# Editing a minibinder against a bacterial response regulator

The target, a response regulator transcription factor from an Anaerolineae bacterium: MTNSPVIRVMIVDDHPQVRRGLGVFLELWDDFLFVGEADNGEKAVALVEELQPHVILMDLVMPVMDGVTATRIIRHNYPNVQIVVLTSTIDIEVIQEALDAGAKTYMLKNVTIDTMAKTIRSAASD

The starting binder, 63 residues long: MTKEEKRRRAYEALEAQEAEIKRLSKELKENEGKFSDEEEARRLRQLNDNSFQFRQLTEVLDR

Predicted starting complex, target first:
């Protein structure tokens, strides 16, 4: 019997096809479990307790509530939940704001799928 | 999930991404000059993100 932990991953992005693609990437590895998704920061905040993610892949630019605001709220209320920022471009100021809000790290959306997996694993391990 | 099943889902996602790229491209062309700057920027980001995933999915299928 194995007790190897499965990393619970939540995806937050306002574009449904982007979320679909990220879900497929997570399914490539047996140590990830895609537990749910949200299309803005407000919905993400509302779902964290139910979904119990270890890692959230958080887009920064979204309607209603952006990713920096969502990161701050989630990290304050759920300090065991790690947040990895996903961004399409390097915006150093916004990325730094997300890190200051408690995000563990960031990555560009164009990284290789292997790099994405390594980043998620690193964030989950503390 | 088996390797064959993972590849099949990756192929299905690739087709969906290609369709979305075409949809967004058509929407941007048909509404040229009609979107606010924010509406246009959002759609351009979505197009860019889908293009990244399309390339990433082709890498998966080339393995």

The binder's two main helices lie against a target helix carrying Val18, Gly21, Val24, Phe25, Glu27 and Leu28. Around it sit the target's Asp14 and His15, the Lys109 to Val111 loop, Ile113 and Asp114. Every structure and outcome here is computed by a prediction model, and none is measured in the lab.

Each variant is compared with the working design, the best one so far. Residues belong to the binder unless marked as the target's.

## Met1Leu and Arg9Leu

Met1 rests against target Glu27, and Arg9, on the first helix, forms a salt bridge with it. Do two leucines raise, lower or preserve predicted binding?

They lower it. Leu1 still meets the glutamate, but Leu9 only grazes target Val24. The lost charge pair is the likely cost.

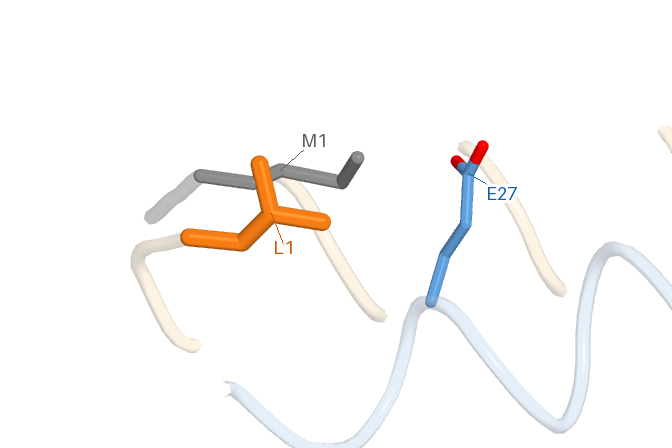
Met1Leu beside target Glu27, with the old side chain gray, the new one orange and target residues blue. Here and below, any dashes link polar atoms that lie close in one sampled model; the description keeps to bonds found in a majority of the models.

## Gln46His and Asp62Ser

On the second helix, Gln46 lies against target His15, while Asp62 has no lasting partner. How does modelled binding respond?

It improves, and both edits are carried forward. His46 keeps that contact and hydrogen-bonds to target Asp14, while Gln56 gains target Ile113. Ser62 makes no steady contact, so the histidine is the likelier contributor.

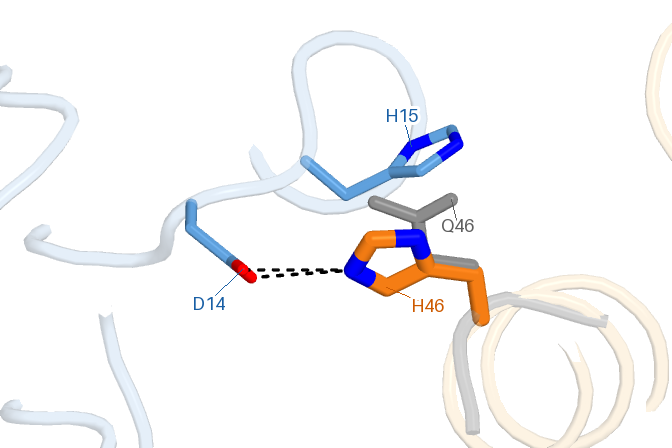
Gln46His with target Asp14 and His15.

## Arg9Glu and Ala16Phe

Arg9 pairs with target Glu27, and Ala16 just brushes target Gln17 and Arg20. Is this variant predicted to bind worse than the working design?

Yes, it is. Phe16 packs against both neighbours, but Glu9 sets one negative charge beside another, which probably outweighs the added packing.

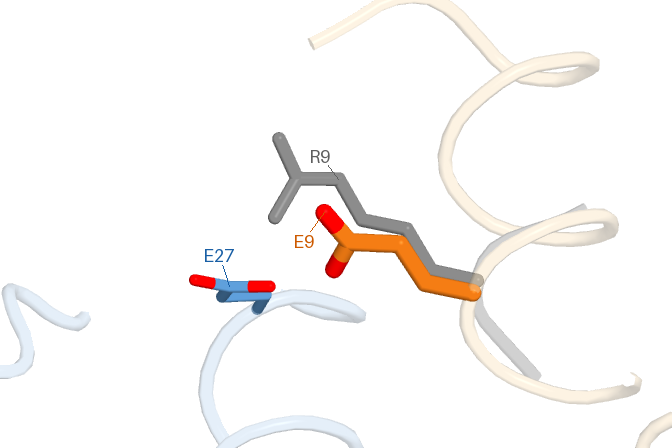
Arg9Glu next to target Glu27.

## Gln56Asn and Leu57Glu

Both second-helix residues touch target Phe25. Gln56 also meets target Ile113 and hydrogen-bonds to the target backbone at Lys109 and Val111. Keep, cut or indifferent?

Cut: predicted binding falls sharply, and the model cannot place the binder reliably. Asparagine may be too short to reach the backbone, and glutamate brings charge to a hydrophobic patch.

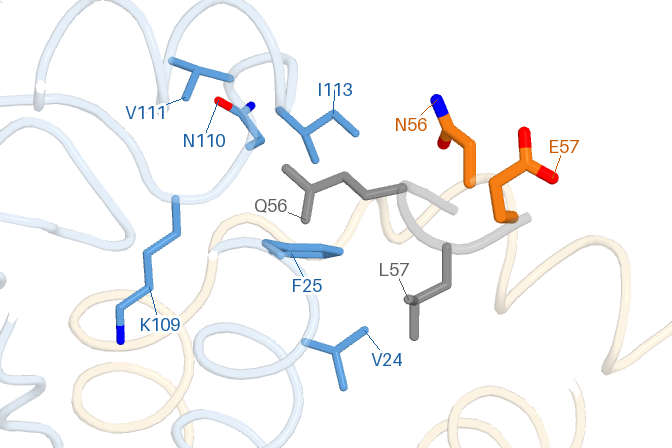
Gln56Asn and Leu57Glu, laid onto the earlier design's pose, near target Phe25, Lys109 and Val111.

## Lys6Gln and Leu57Asn

Lys6, on the first helix, lies along target Leu28, hydrogen-bonds to its backbone and pairs with target Asp30. Leu57 covers target Phe25. Are these edits likely to harm binding?

Yes, severely in the prediction, which yields no trustworthy complex. Losing the positive charge or the hydrophobic cover could each be responsible.

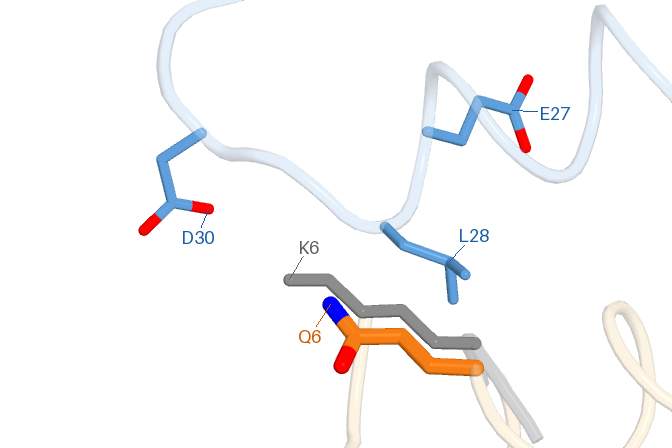
Lys6Gln near target Leu28 and Asp30.

## Arg9Glu and Gln56Arg

Arg9 holds target Glu27, and Gln56 bonds to the backbone of the target's Lys109 loop. Does predicted binding rise, fall or hold?

It falls steeply, leaving the binder's position uncertain. Glu9 presumably repels the glutamate again, while arginine may be too long for the space glutamine fills.

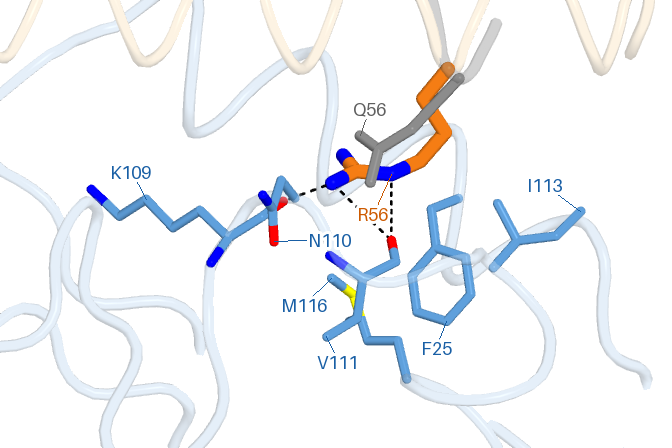
Gln56Arg among target Phe25, Lys109, Val111 and Ile113.

## Asn50His and Leu57Thr

Asn50, on the second helix, skims target His15, Gln17 and Val18, while Leu57 sits on target Phe25. What is the computed outcome?

Binding is greatly impaired, with no dependable arrangement to inspect. Three variants with a polar residue at 57 have now fared badly, suggesting a need for hydrophobic bulk, although each carries a second edit.

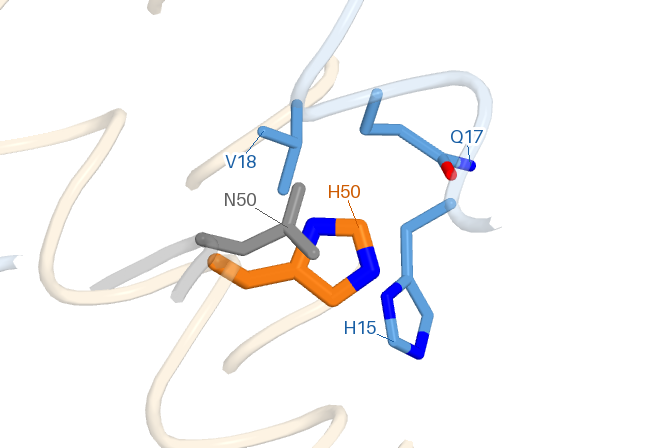
Asn50His beside target His15, Gln17 and Val18.

## Arg42Met and Arg63Gln

Arg42, on the second helix, forms a salt bridge with target Asp14, and the terminal Arg63 forms one with target Asp114. Is this a weaker binder in the model?

Yes, it is weaker. Neither replacement finds a steady partner, and Gln56 loses target Ile113. Neutral side chains probably cannot stand in for these outlying charge pairs.

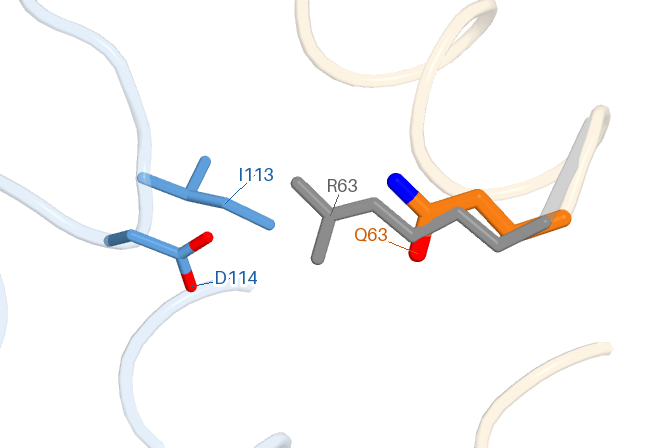
Arg63Gln near target Ile113 and Asp114.

## Asn50Asp and Leu57Phe

Asn50 has only glancing contacts around target His15, and Leu57 touches only target Phe25. What is the call on this pair?

Keep: predicted binding improves, and this becomes the working design. Asp50 hydrogen-bonds to target His15, while Phe57 spreads over target Gly21, Val24 and Phe25, plausibly using the room that glycine leaves. Either edit may drive the gain, which comes even though Glu20 loses its bond to that histidine and Gln53 and Gln56 shed some packing.

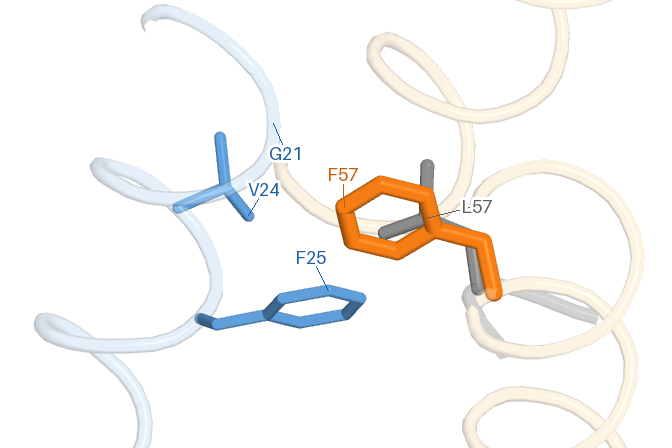
Leu57Phe over target Gly21, Val24 and Phe25.

## Lys6Tyr and Glu59Asp

Lys6 engages target Leu28 and Asp30, whereas Glu59, on the second helix, hardly reaches target Thr112. Should we expect harm?

Yes, a large predicted loss, with no reliable docking. Tyrosine cannot supply lysine's charge, and with so little contact to lose at 59, position 6 is the stronger suspect.

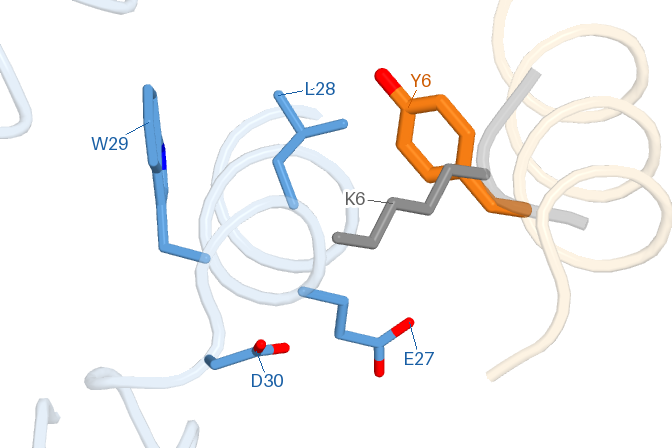
Lys6Tyr near target Leu28 and Asp30.

## Arg9Leu and Leu24Gln

Arg9 now lies on target Val24 as well as pairing with target Glu27. The binder's Leu24, on the first helix, grazes target His15. Is modelled binding raised, lowered or preserved?

It is lowered substantially. Leu9 touches both of arginine's partners but cannot form the salt bridge. Gln24 has no steady contact, and Glu20 slips off target His15. Packing alone seems a poor substitute for charge at 9.

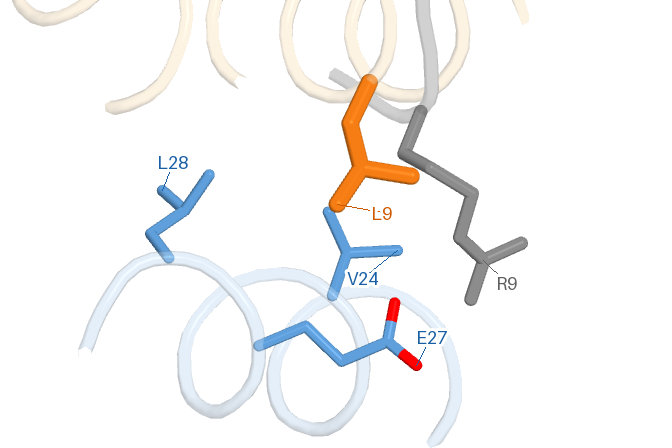
Arg9Leu with target Val24, Glu27 and Leu28.

## Gln17Tyr and Gln56Ile

The binder's Gln17, on the first helix, hydrogen-bonds to the backbone of the target's Gln17. Gln56 touches target Phe25 and bonds to the target's Lys109 loop. How does binding fare in the prediction?

It is badly impaired. Tyr17 bonds to the target backbone at Gln17 and Gly21, and Ile56 nestles against target Phe25, Ile113 and Met116. Yet the loop hydrogen bonds vanish, and Arg9, Ala13 and Glu20 lose packing. The new contacts apparently do not compensate.

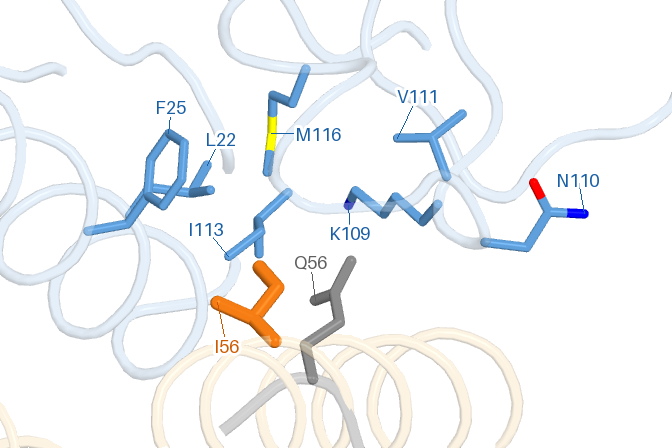
Gln56Ile among target Phe25, Ile113 and Met116.

## Asn48Thr and Asp49Ala

On the second helix, Asn48 has no regular partner. Asp49 pairs with target Lys109, hydrogen-bonds to target Ser88 and touches target Val18, though it lies near the like-charged target Asp13. Is the variant expected to bind worse?

Yes, far worse, and its placement becomes doubtful. Alanine removes any repulsion, but the lost salt bridge and hydrogen bond probably matter more.

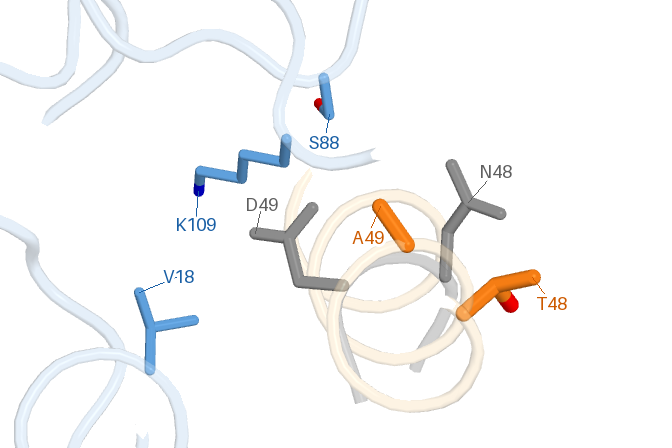
Asp49Ala and Asn48Thr near target Val18, Ser88 and Lys109.

## Ala10Val and Phe52Ile

Ala10, on the first helix, barely reaches target Val24. Phe52, on the second, leans on target Lys109 and Asn110. Keep them, cut them, or no difference?

Keep them: computed binding improves, and both join the working design. Val10 meets target Leu28 while Val60 loses it, and Ile52 retains phenylalanine's partners. The branched side chains may fit more snugly, but the contacts do not clearly explain the gain.

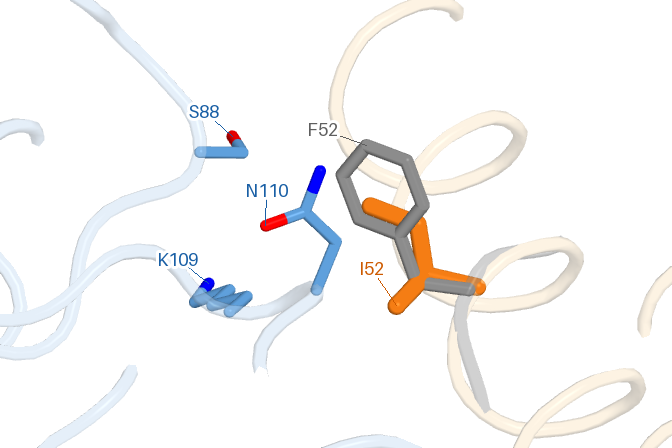
Phe52Ile beside target Lys109 and Asn110.

## Gln17Asn and Glu30Asp

The binder's Gln17 bonds to the target backbone, while Glu30, farther along the first helix, has no steady contact. Is shortening each by one carbon likely to hurt?

Yes, predicted binding drops heavily, and no convincing complex emerges. Asparagine may fall short of the backbone, and both replacements are less favorable in a helix.

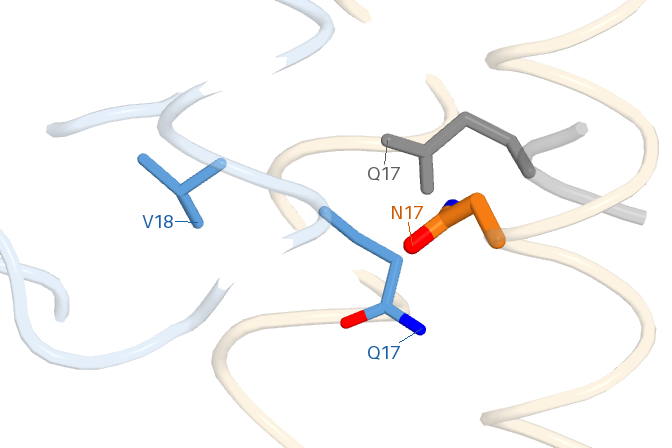
Gln17Asn near target Gln17 and Val18.

## Phe35Leu and His46Met

Phe35, in the loop between the helices, has no lasting target contact. His46 touches target Asp14 and His15 and hydrogen-bonds to the aspartate. Does predicted binding go up, go down or stay level?

It goes down. Leu35 remains unengaged. Met46 keeps both neighbours and gains a backbone hydrogen bond to target His15, but loses the bond to target Asp14, which may be the more valuable one.

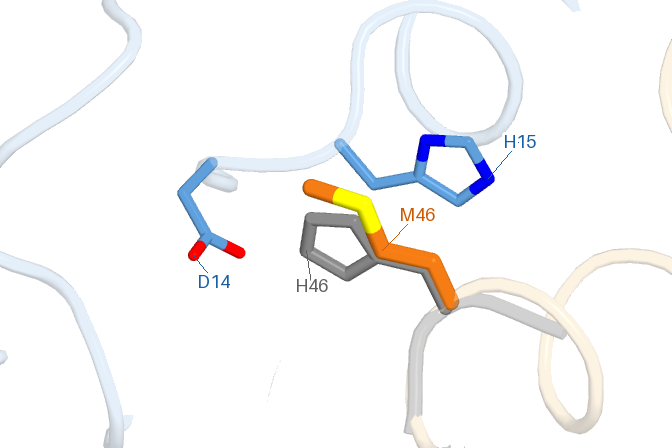
His46Met with target Asp14 and His15.

## Asp49Tyr and Phe57Trp

Asp49 links target Ser88 and Lys109, and Phe57 covers target Gly21, Val24 and Phe25. What do larger side chains do to modelled binding?

They impair it greatly. Trp57 keeps the same partners. Tyr49 still touches target Val18 and Lys109 but forfeits the salt bridge and hydrogen bond, and Ile52 loses that lysine. As with alanine, the missing carboxylate is the likely cause.

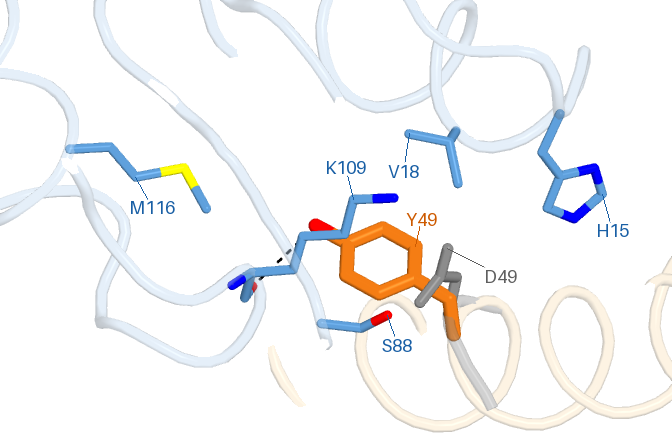
Asp49Tyr among target Val18, Ser88 and Lys109.

## Lys6Arg and Ile52Tyr

Lys6 packs and hydrogen-bonds at target Leu28, while Ile52 rests on target Lys109 and Asn110. Is this binder predicted to be worse than the working design?

Yes, by a wide margin. Arg6 only brushes the leucine, Tyr52 has no steady partner, and Ala13, Glu20 and Gln53 also lose contacts. Charge alone seems insufficient at 6, and since phenylalanine fitted at 52, tyrosine's hydroxyl may be the obstacle there.

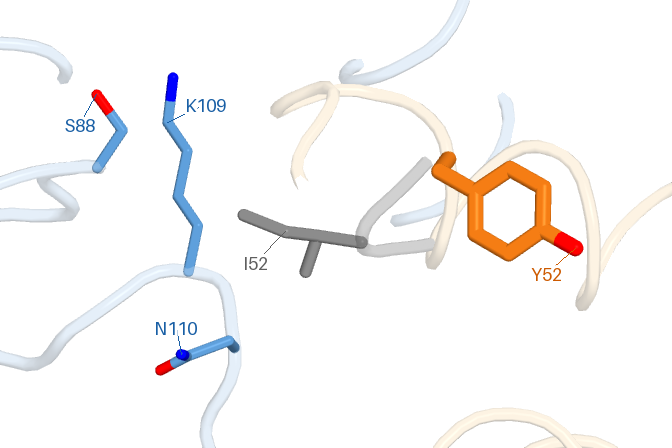
Ile52Tyr near target Ser88, Lys109 and Asn110.

## Arg42Gln and Ile52Ser

Arg42 pairs with target Asp14 and touches target Pro63. Ile52 lies against the target's Lys109 loop. Is this one to keep, cut or shrug at?

Cut: predicted binding is much weaker. Neither new residue holds a contact, and Lys6, Ala13 and Glu20 lose interactions too. Glutamine lacks the charge and serine the bulk, so both probably contribute.

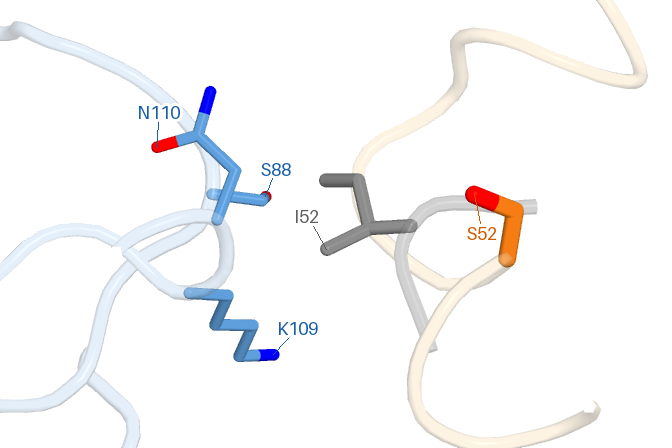
Ile52Ser near target Ser88, Lys109 and Asn110.

## What this target wants from a binder

The best design carries Ala10Val, Gln46His, Asn50Asp, Phe52Ile, Leu57Phe and Asp62Ser. It is predicted to bind far better than the start, and the model is confident of its interface.

Its sequence is: MTKEEKRRRVYEALEAQEAEIKRLSKELKENEGKFSDEEEARRLRHLNDDSIQFRQFTEVLSR

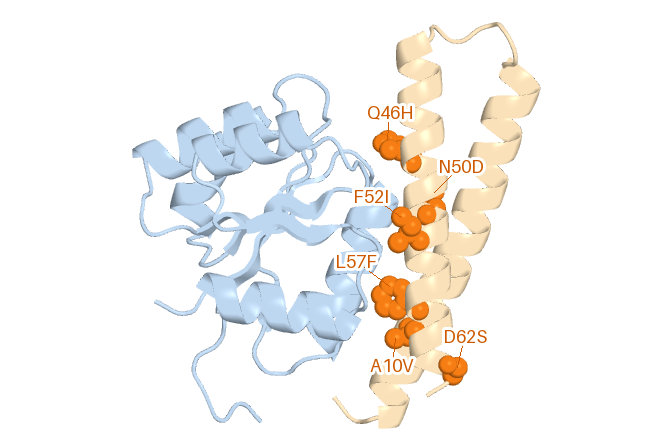
The whole final complex, with the target pale blue, the binder pale orange and the side chains that differ from the start as orange spheres.

Because the edits come in pairs, each position's role is an inference. The predictions favor nonpolar side chains on the target's hydrophobic face: phenylalanine at 57 over Gly21, Val24 and Phe25, and valine at 10 against Leu28. Isoleucine suits 52, beside the target's Lys109 loop.

Polar partners surround this packing. Asp49 serves target Ser88 and Lys109, while His46 and Asp50 bond to target Asp14 and His15. Glutamines at 17, 53 and 56 reach the target backbone. Lys6 caps target Leu28, and arginines at 9, 42 and 63 meet target Glu27, Asp14 and Asp114.

The predictions argue against polar residues at 52 or 57, replacing Lys6, shortening the glutamines at 17 or 56, and neutralizing or reversing the salt bridges. They also discourage trading a well-placed hydrogen bond or charge pair for extra packing.